Q: What is the target, and where does the binder sit?

A: It is bacterial riboflavin synthase. An 85-residue minibinder is modelled against a largely hydrophobic helix near the target's C-terminus, along with nearby loops and a strand. All structures and binding outcomes here are computed predictions, with no assay behind them.

Q: Here is the target: MFTGIVEDRGSITRIESVGEVVELEIEVREGLAGEVKVGDSIALNGCCLTVTSTGGGHVCFQAVPETLERTALGTRKVGDRVNVERALRADARLDGHIVQGHVDGTGVVEEIRRVGDDVRLRIRCGSEVGRLLVPKGSVAVDGVSLTVIDPDTDSFWVTLIPHTLSVTTLGKLRPGDAVNLEGDVLGKYVQRYLERLRD

And the starting binder: SEALREFQAVLGDQVEMMLRNGIRREAAHRRLERRVKQLVRNSGADIEEVTLELRFRRAKDEDGEFEKVEAELRFRRSGDDDANQ

This is the structural model for those sequences.
């Protein structure tokens, strides 16, 4: 379980099909690499994977091919950056929302607007994600917890403040890029239940 | 109410996950209750109080022992003079 507060921008150093799995190798910052152990859960762009080996500032994972086919991780290449977050720790921050690391679907960056120092992204998505979005609710975009703005059945906006632009991969997104999406399922249940309490 | 039971099941699952990641029961409870309260506040609903209760019991599966978590969520409305819900 994760918060959507990214800890590092890792670099993909290897993607390789080995038998029935795909091996992924990610270079991460030295402090993070030293704390990761085999068997740990790490979200890569919001997709939860299990560490299979570590060494030399690198963390390795194995994924079944379906994981890459059903997520935007499959569109990444060696040299690309990915958002990295370790699973919740005892001292976890409370700033984000609860992120399971289970990608609900992918979206495509449709529009990018600059508003002062902020960037606003419009993301097009399928109904599997759209039904989970509520105004002012939360959504994880490539593992980054963001506030939903103006949701529609198949699109929504988010605002990226300068801090988010500087510490995540989101500042380098371009129209046409695919992203992982995870909705805040708690928001849907809260709204559904409250609707039953009203007239 | 099936919607409430599903909601409570999701809350229980999230607490179980937090416990597996080493978060203490009290911290998990506070974080989840705060999140639900925030979502209710953001919805604009006329709700005065939100209470989350958690019950823990030992359970065992193929991977060994774990804590099963059952969540109960209660809402107290500020006022409602309409009975057609």

What does the binder replacement Q85→H do?

A: It leaves predicted affinity about the same. Neither side chain at this terminal position keeps a hold on the target, and the start remains the working design, against which mutants are compared.

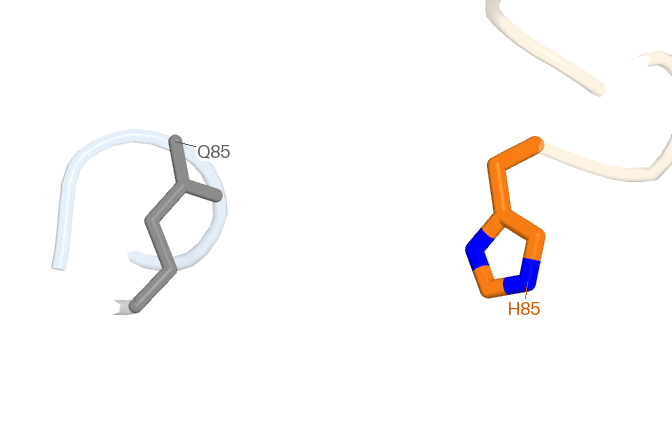
Q85→H, with the old side chain gray and the new orange; target residues, otherwise blue, are too distant to appear. These views use one predicted model apiece and draw its polar contacts as dashes; the description keeps to bonds found in a majority of the models.

Q: What about L39→W/N84→R?

A: This mutant is inferior by the score. In the binder's second helix, L39 nestles against target L186, G187 and V190. Tryptophan trades target L186 for the charged D184, plausibly a poorer fit. Binder loop position 84 stays off the target, though its effect is not isolated.

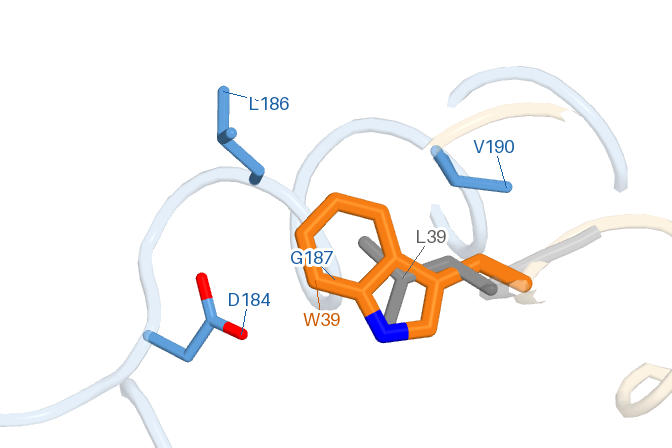
L39→W beside target D184, L186, G187 and V190.

Q: And L39→M?

A: It is expected to reduce affinity. Methionine meets the same three target residues as leucine, so the contacts offer no explanation. Leucine's compact, branched shape may suit this patch better.

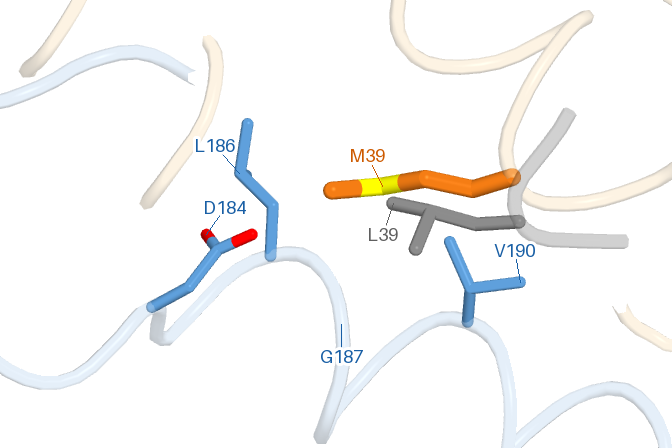
L39→M beside target D184, L186, G187 and V190.

Q: How does R31→Y fare?

A: It is expected to enhance affinity and becomes the working design. From the second helix, arginine touches target L94 and hydrogen-bonds to the backbone of target A92. Tyrosine lies against target L94, H97 and I98, bonding to the I98 backbone instead. Its ring probably suits this partly hydrophobic loop, covering it while still offering a polar group. Elsewhere, binder N42 gains a bond to the backbone of target K136, while binder Q14 and I47 each lose some packing.

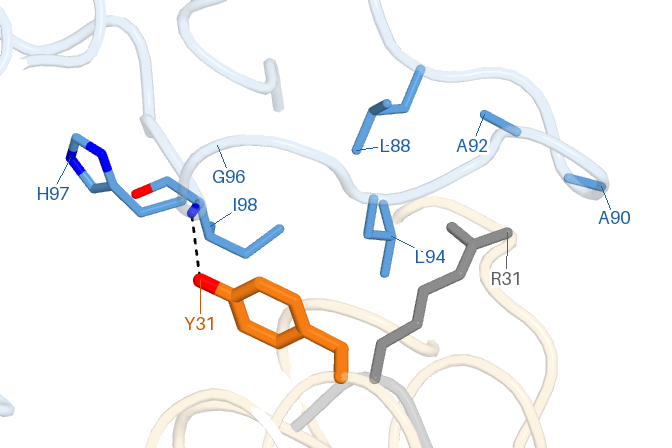
R31→Y with target residues including A92, L94, H97 and I98.

Q: What happens with Q8→E?

A: The score hardly moves. This first-helix position has no lasting contact with the target, with or without the negative charge.

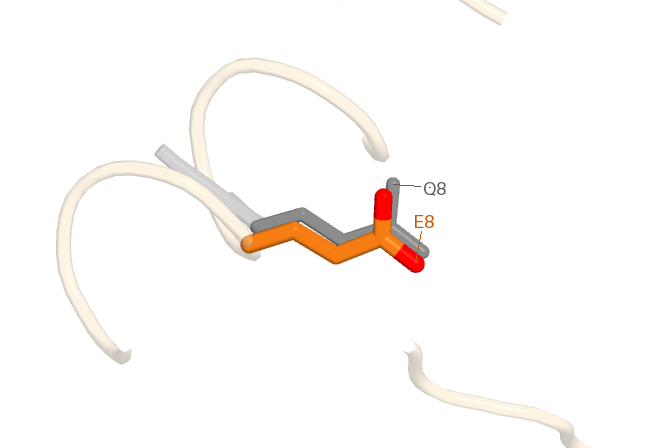
Q8→E, with no target residue near enough to draw.

Q: And L4→W/Y31→M?

A: The pair is expected to reduce affinity. In the binder's opening loop, tryptophan rests on target Y193 as leucine does. Methionine keeps target L94 but gives up H97 and I98, including the backbone bond, and binder N42 lets go of target K136. Losing tyrosine is the likelier cause, although the replacements are not separated.

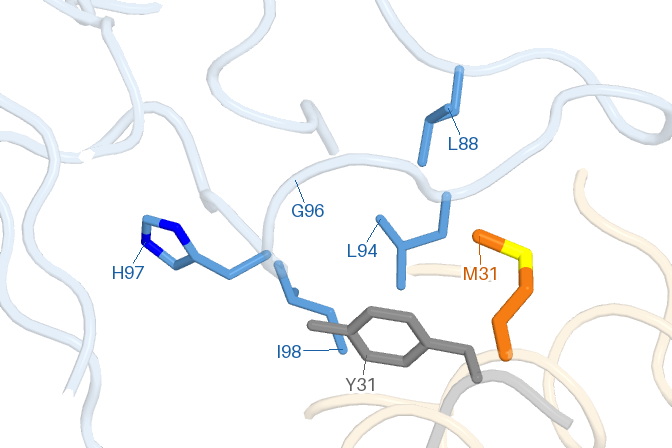
Y31→M with target L88, L94, G96, H97 and I98.

Q: What does V40→Y do?

A: It is far inferior by the score. Valine, in the second helix, only grazes target V190 and L194. Tyrosine presses against both and against target Y193, while binder R77 loses its bond to the backbone of target L197. The ring may be too bulky here, unsettling the fit despite the added contact.

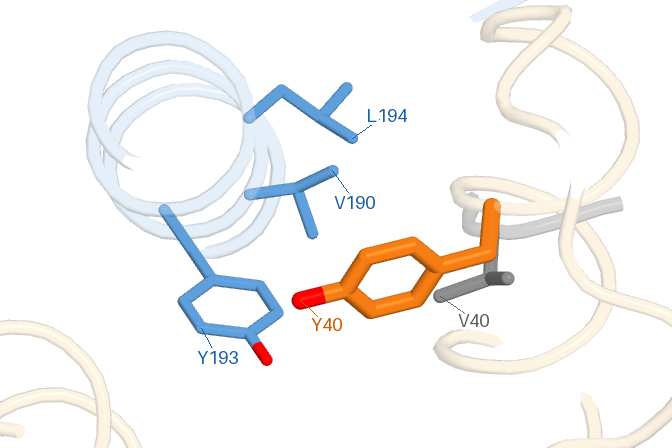
V40→Y facing target V190, Y193 and L194.

Q: How about Q14→M/F75→L?

A: Expected affinity is essentially unchanged. In the first helix, methionine reaches target M1, I98 and L186, where glutamine only skims D184 and L186. In the second strand, leucine keeps target Y193 and adds L197. The extra hydrophobic contact brings no clear benefit, and neither replacement is kept.

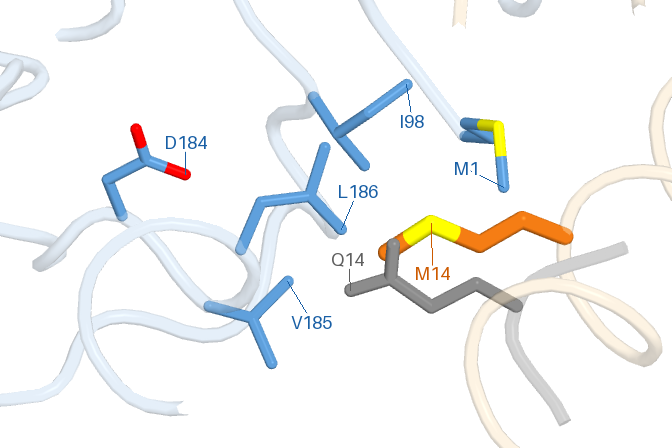
Q14→M among target M1, I98, D184, V185 and L186.

Q: And L4→P?

A: This mutant is superior by the score and becomes the working design, carrying Y31 with it. Proline retains leucine's contact with target Y193 and adds target R196. The backbones of binder S1 and A3 now hydrogen-bond to target Y193, and binder I47 regains target L194. Proline restricts backbone motion, so it may hold the opening loop in a shape that allows those bonds.

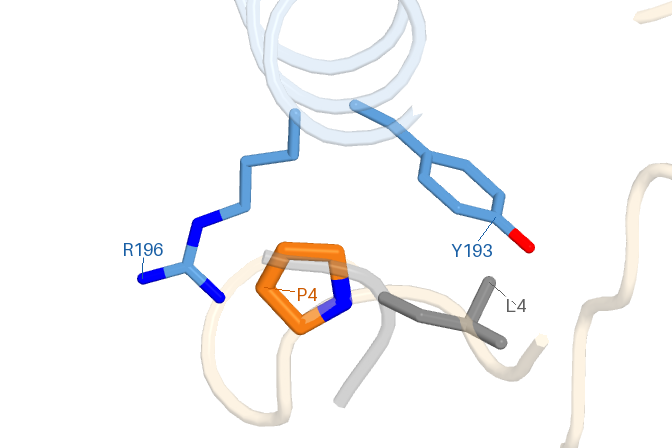
L4→P beside target Y193 and R196.

Q: What comes of L73→P?

A: It scores about level and is not kept. This second-strand position largely withdraws from target Y193, and binder A3 loses its bond there. New contacts may compensate, including a bond from the backbone of binder E2 to target R196.

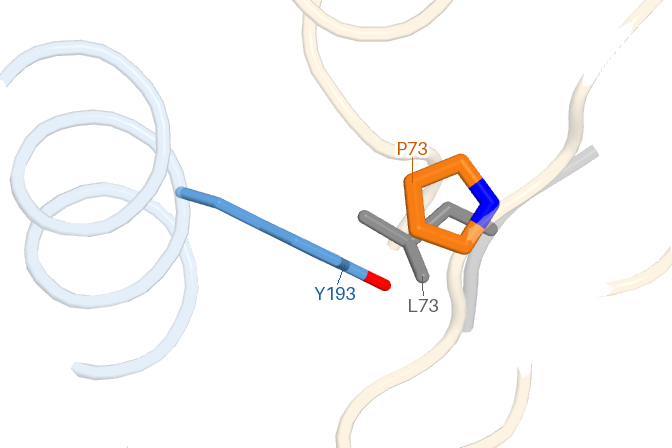
L73→P beside target Y193.

Q: What about V10→L/R77→L?

A: No real change in affinity is expected. In the first helix, leucine keeps valine's contact with target Y189 and adds V185. In the second strand, losing arginine removes both packing and a hydrogen bond with target L197. The effects may cancel, or both may be small.

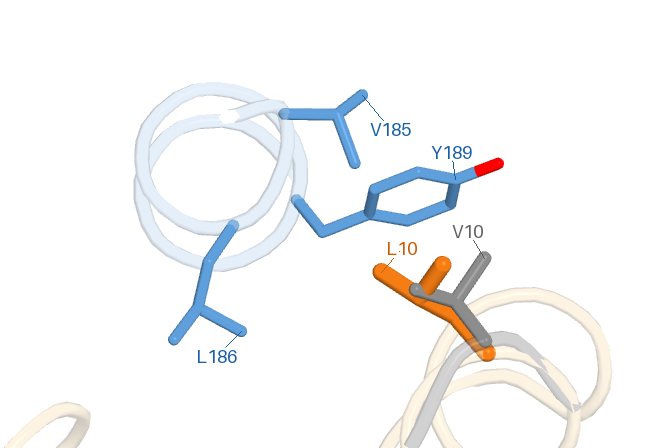
V10→L with target V185, L186 and Y189.

Q: And A45→G?

A: The mutant roughly ties with the working design. This loop alanine leans on target L194, whereas glycine merely brushes target R198, suggesting that the methyl group contributes little.

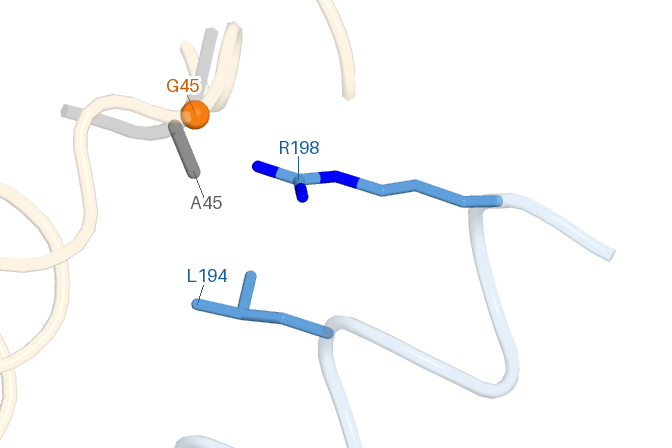
A45→G near target L194 and R198.

Q: How does N21→F compare?

A: Reduced affinity is expected. The first-helix asparagine touches target M1, and phenylalanine keeps that contact while adding target L88. The contacts do not account for the decline.

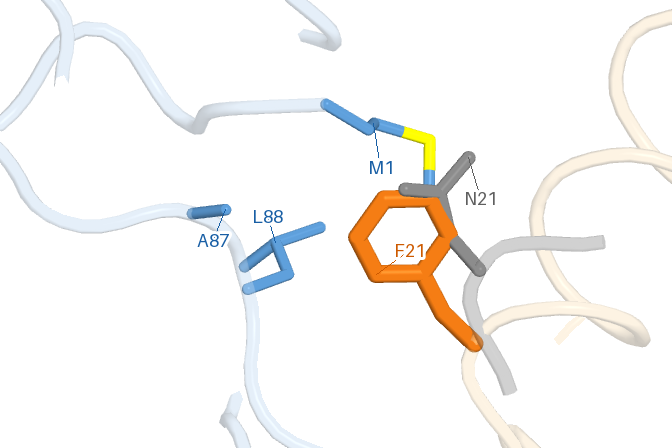
N21→F near target M1, A87 and L88.

Q: What does F75→I do?

A: Predicted affinity holds steady. In the working design, phenylalanine meets target V190, Y193, L194 and L197. Isoleucine loses only V190 and preserves the bond from its own backbone to target Y193, so an aromatic ring seems unnecessary.

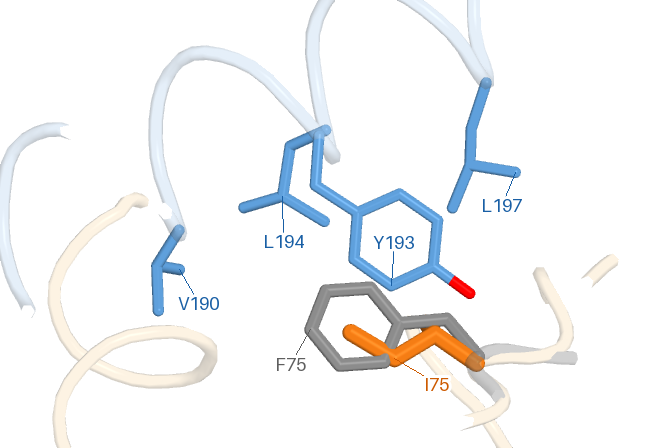
F75→I against target V190, Y193, L194 and L197.

Q: And I47→V?

A: It makes little difference to the score. The shorter loop side chain almost loses touch with target L194, so that contact appears dispensable. The working design stays as it is.

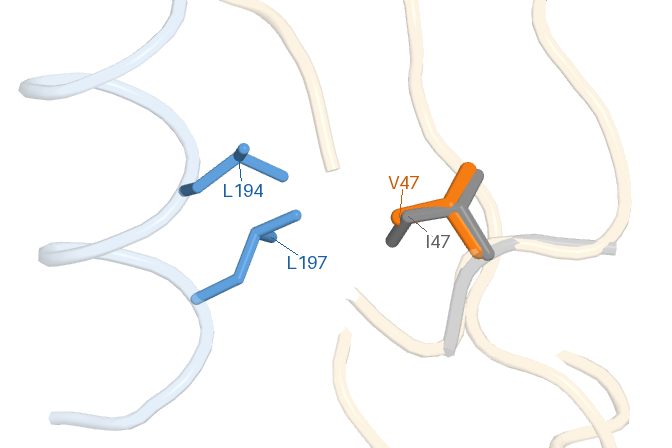
I47→V near target L194 and L197.

Q: What about L32→Y/F75→M?

A: Together they are expected to enhance affinity, and both enter the working design. In the second helix, tyrosine settles against target L186, which leucine scarcely reaches. Methionine keeps target Y193 and L197 and the backbone bond, while releasing V190 and L194.

Contacts also shift elsewhere: binder M18, N21 and I23 gain target L94, L88 and A90 respectively, while binder Q14, N21 and R35 lose target L186, M1 and H97. A larger residue in one place and a more flexible one in another may seat the binder better, but neither can be credited alone.

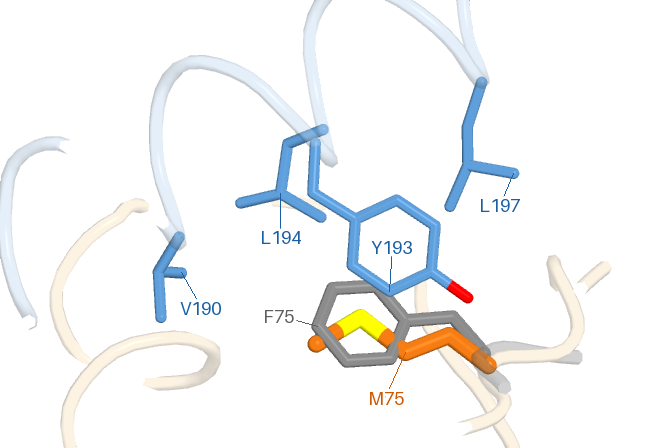
F75→M with target V190, Y193, L194 and L197.

Q: How does A3→G fare?

A: It is expected to reduce affinity greatly. In the opening loop, alanine both rests on target Y193 and bonds to it through its backbone. Glycine only grazes target R196, and binder S1 and M75 also lose their backbone bonds to target Y193. Glycine's flexibility may loosen this whole arrangement.

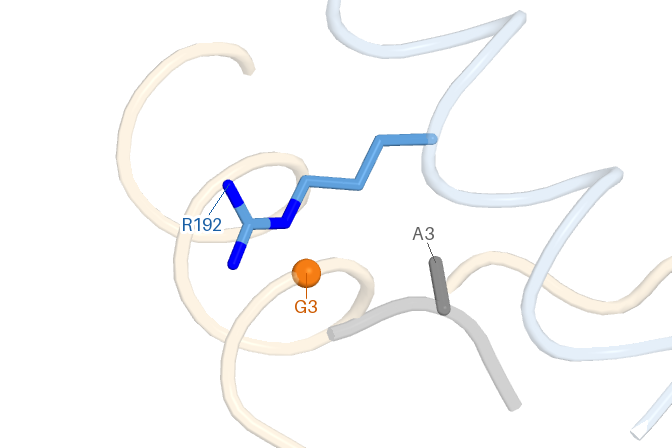
A3→G with target R192, the old binder overlaid on the new pose.

Q: And M75→R?

A: It is comparable by the score and is not kept. Arginine retains the backbone bond to target Y193 but loses methionine's packing, and binder S1 and A3 lose their bonds to that tyrosine. A new salt bridge from binder E6 to target R131, and contacts from binder F7 to target V185 and K188, may make up the difference.

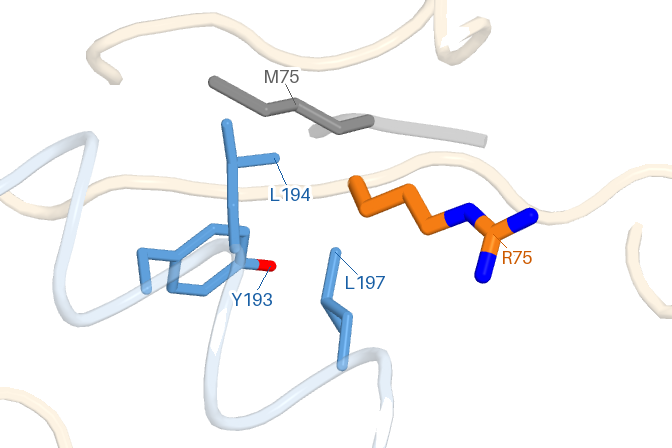
M75→R beside target Y193, L194 and L197.

Q: Which design is best overall?

A: The one carrying L4→P/R31→Y/L32→Y/F75→M. It is far superior to the start by the score, and its interface is predicted with confidence. Its sequence is: SEAPREFQAVLGDQVEMMLRNGIRREAAHRYYERRVKQLVRNSGADIEEVTLELRFRRAKDEDGEFEKVEAELRMRRSGDDDANQ

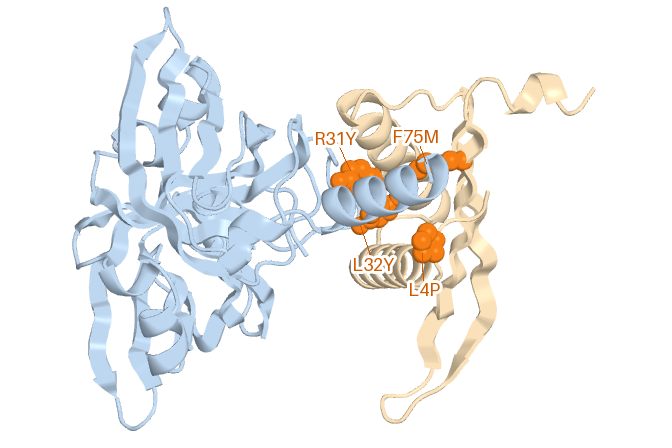
The whole complex, with the target pale blue, the binder pale orange and side chains that differ from the start as orange spheres.

Q: What does this target want from a binder?

A: The predictions favor well-fitted hydrophobic cover along the target's helix: leucine at binder position 39 against target L186, G187 and V190, and alanine at 3 with proline at 4 around target Y193. On the target's loop they favor tyrosine at binder position 31, which combines packing with a backbone bond. Binder Y32 and M75 are favored as a pair, though position 75 accepts varied side chains.

The modelled interface also includes binder F7 on target Y189, V190 and Y193, and binder R35 bonding to target S138 and forming a salt bridge with D184. Neither position is varied, so their importance is inferred from contacts alone.

The predictions disfavor glycine at binder position 3, tyrosine at 40, phenylalanine at 21 and methionine at 39, and probably tryptophan at 39 and methionine at 31. Touching more of the target does not by itself improve predicted affinity.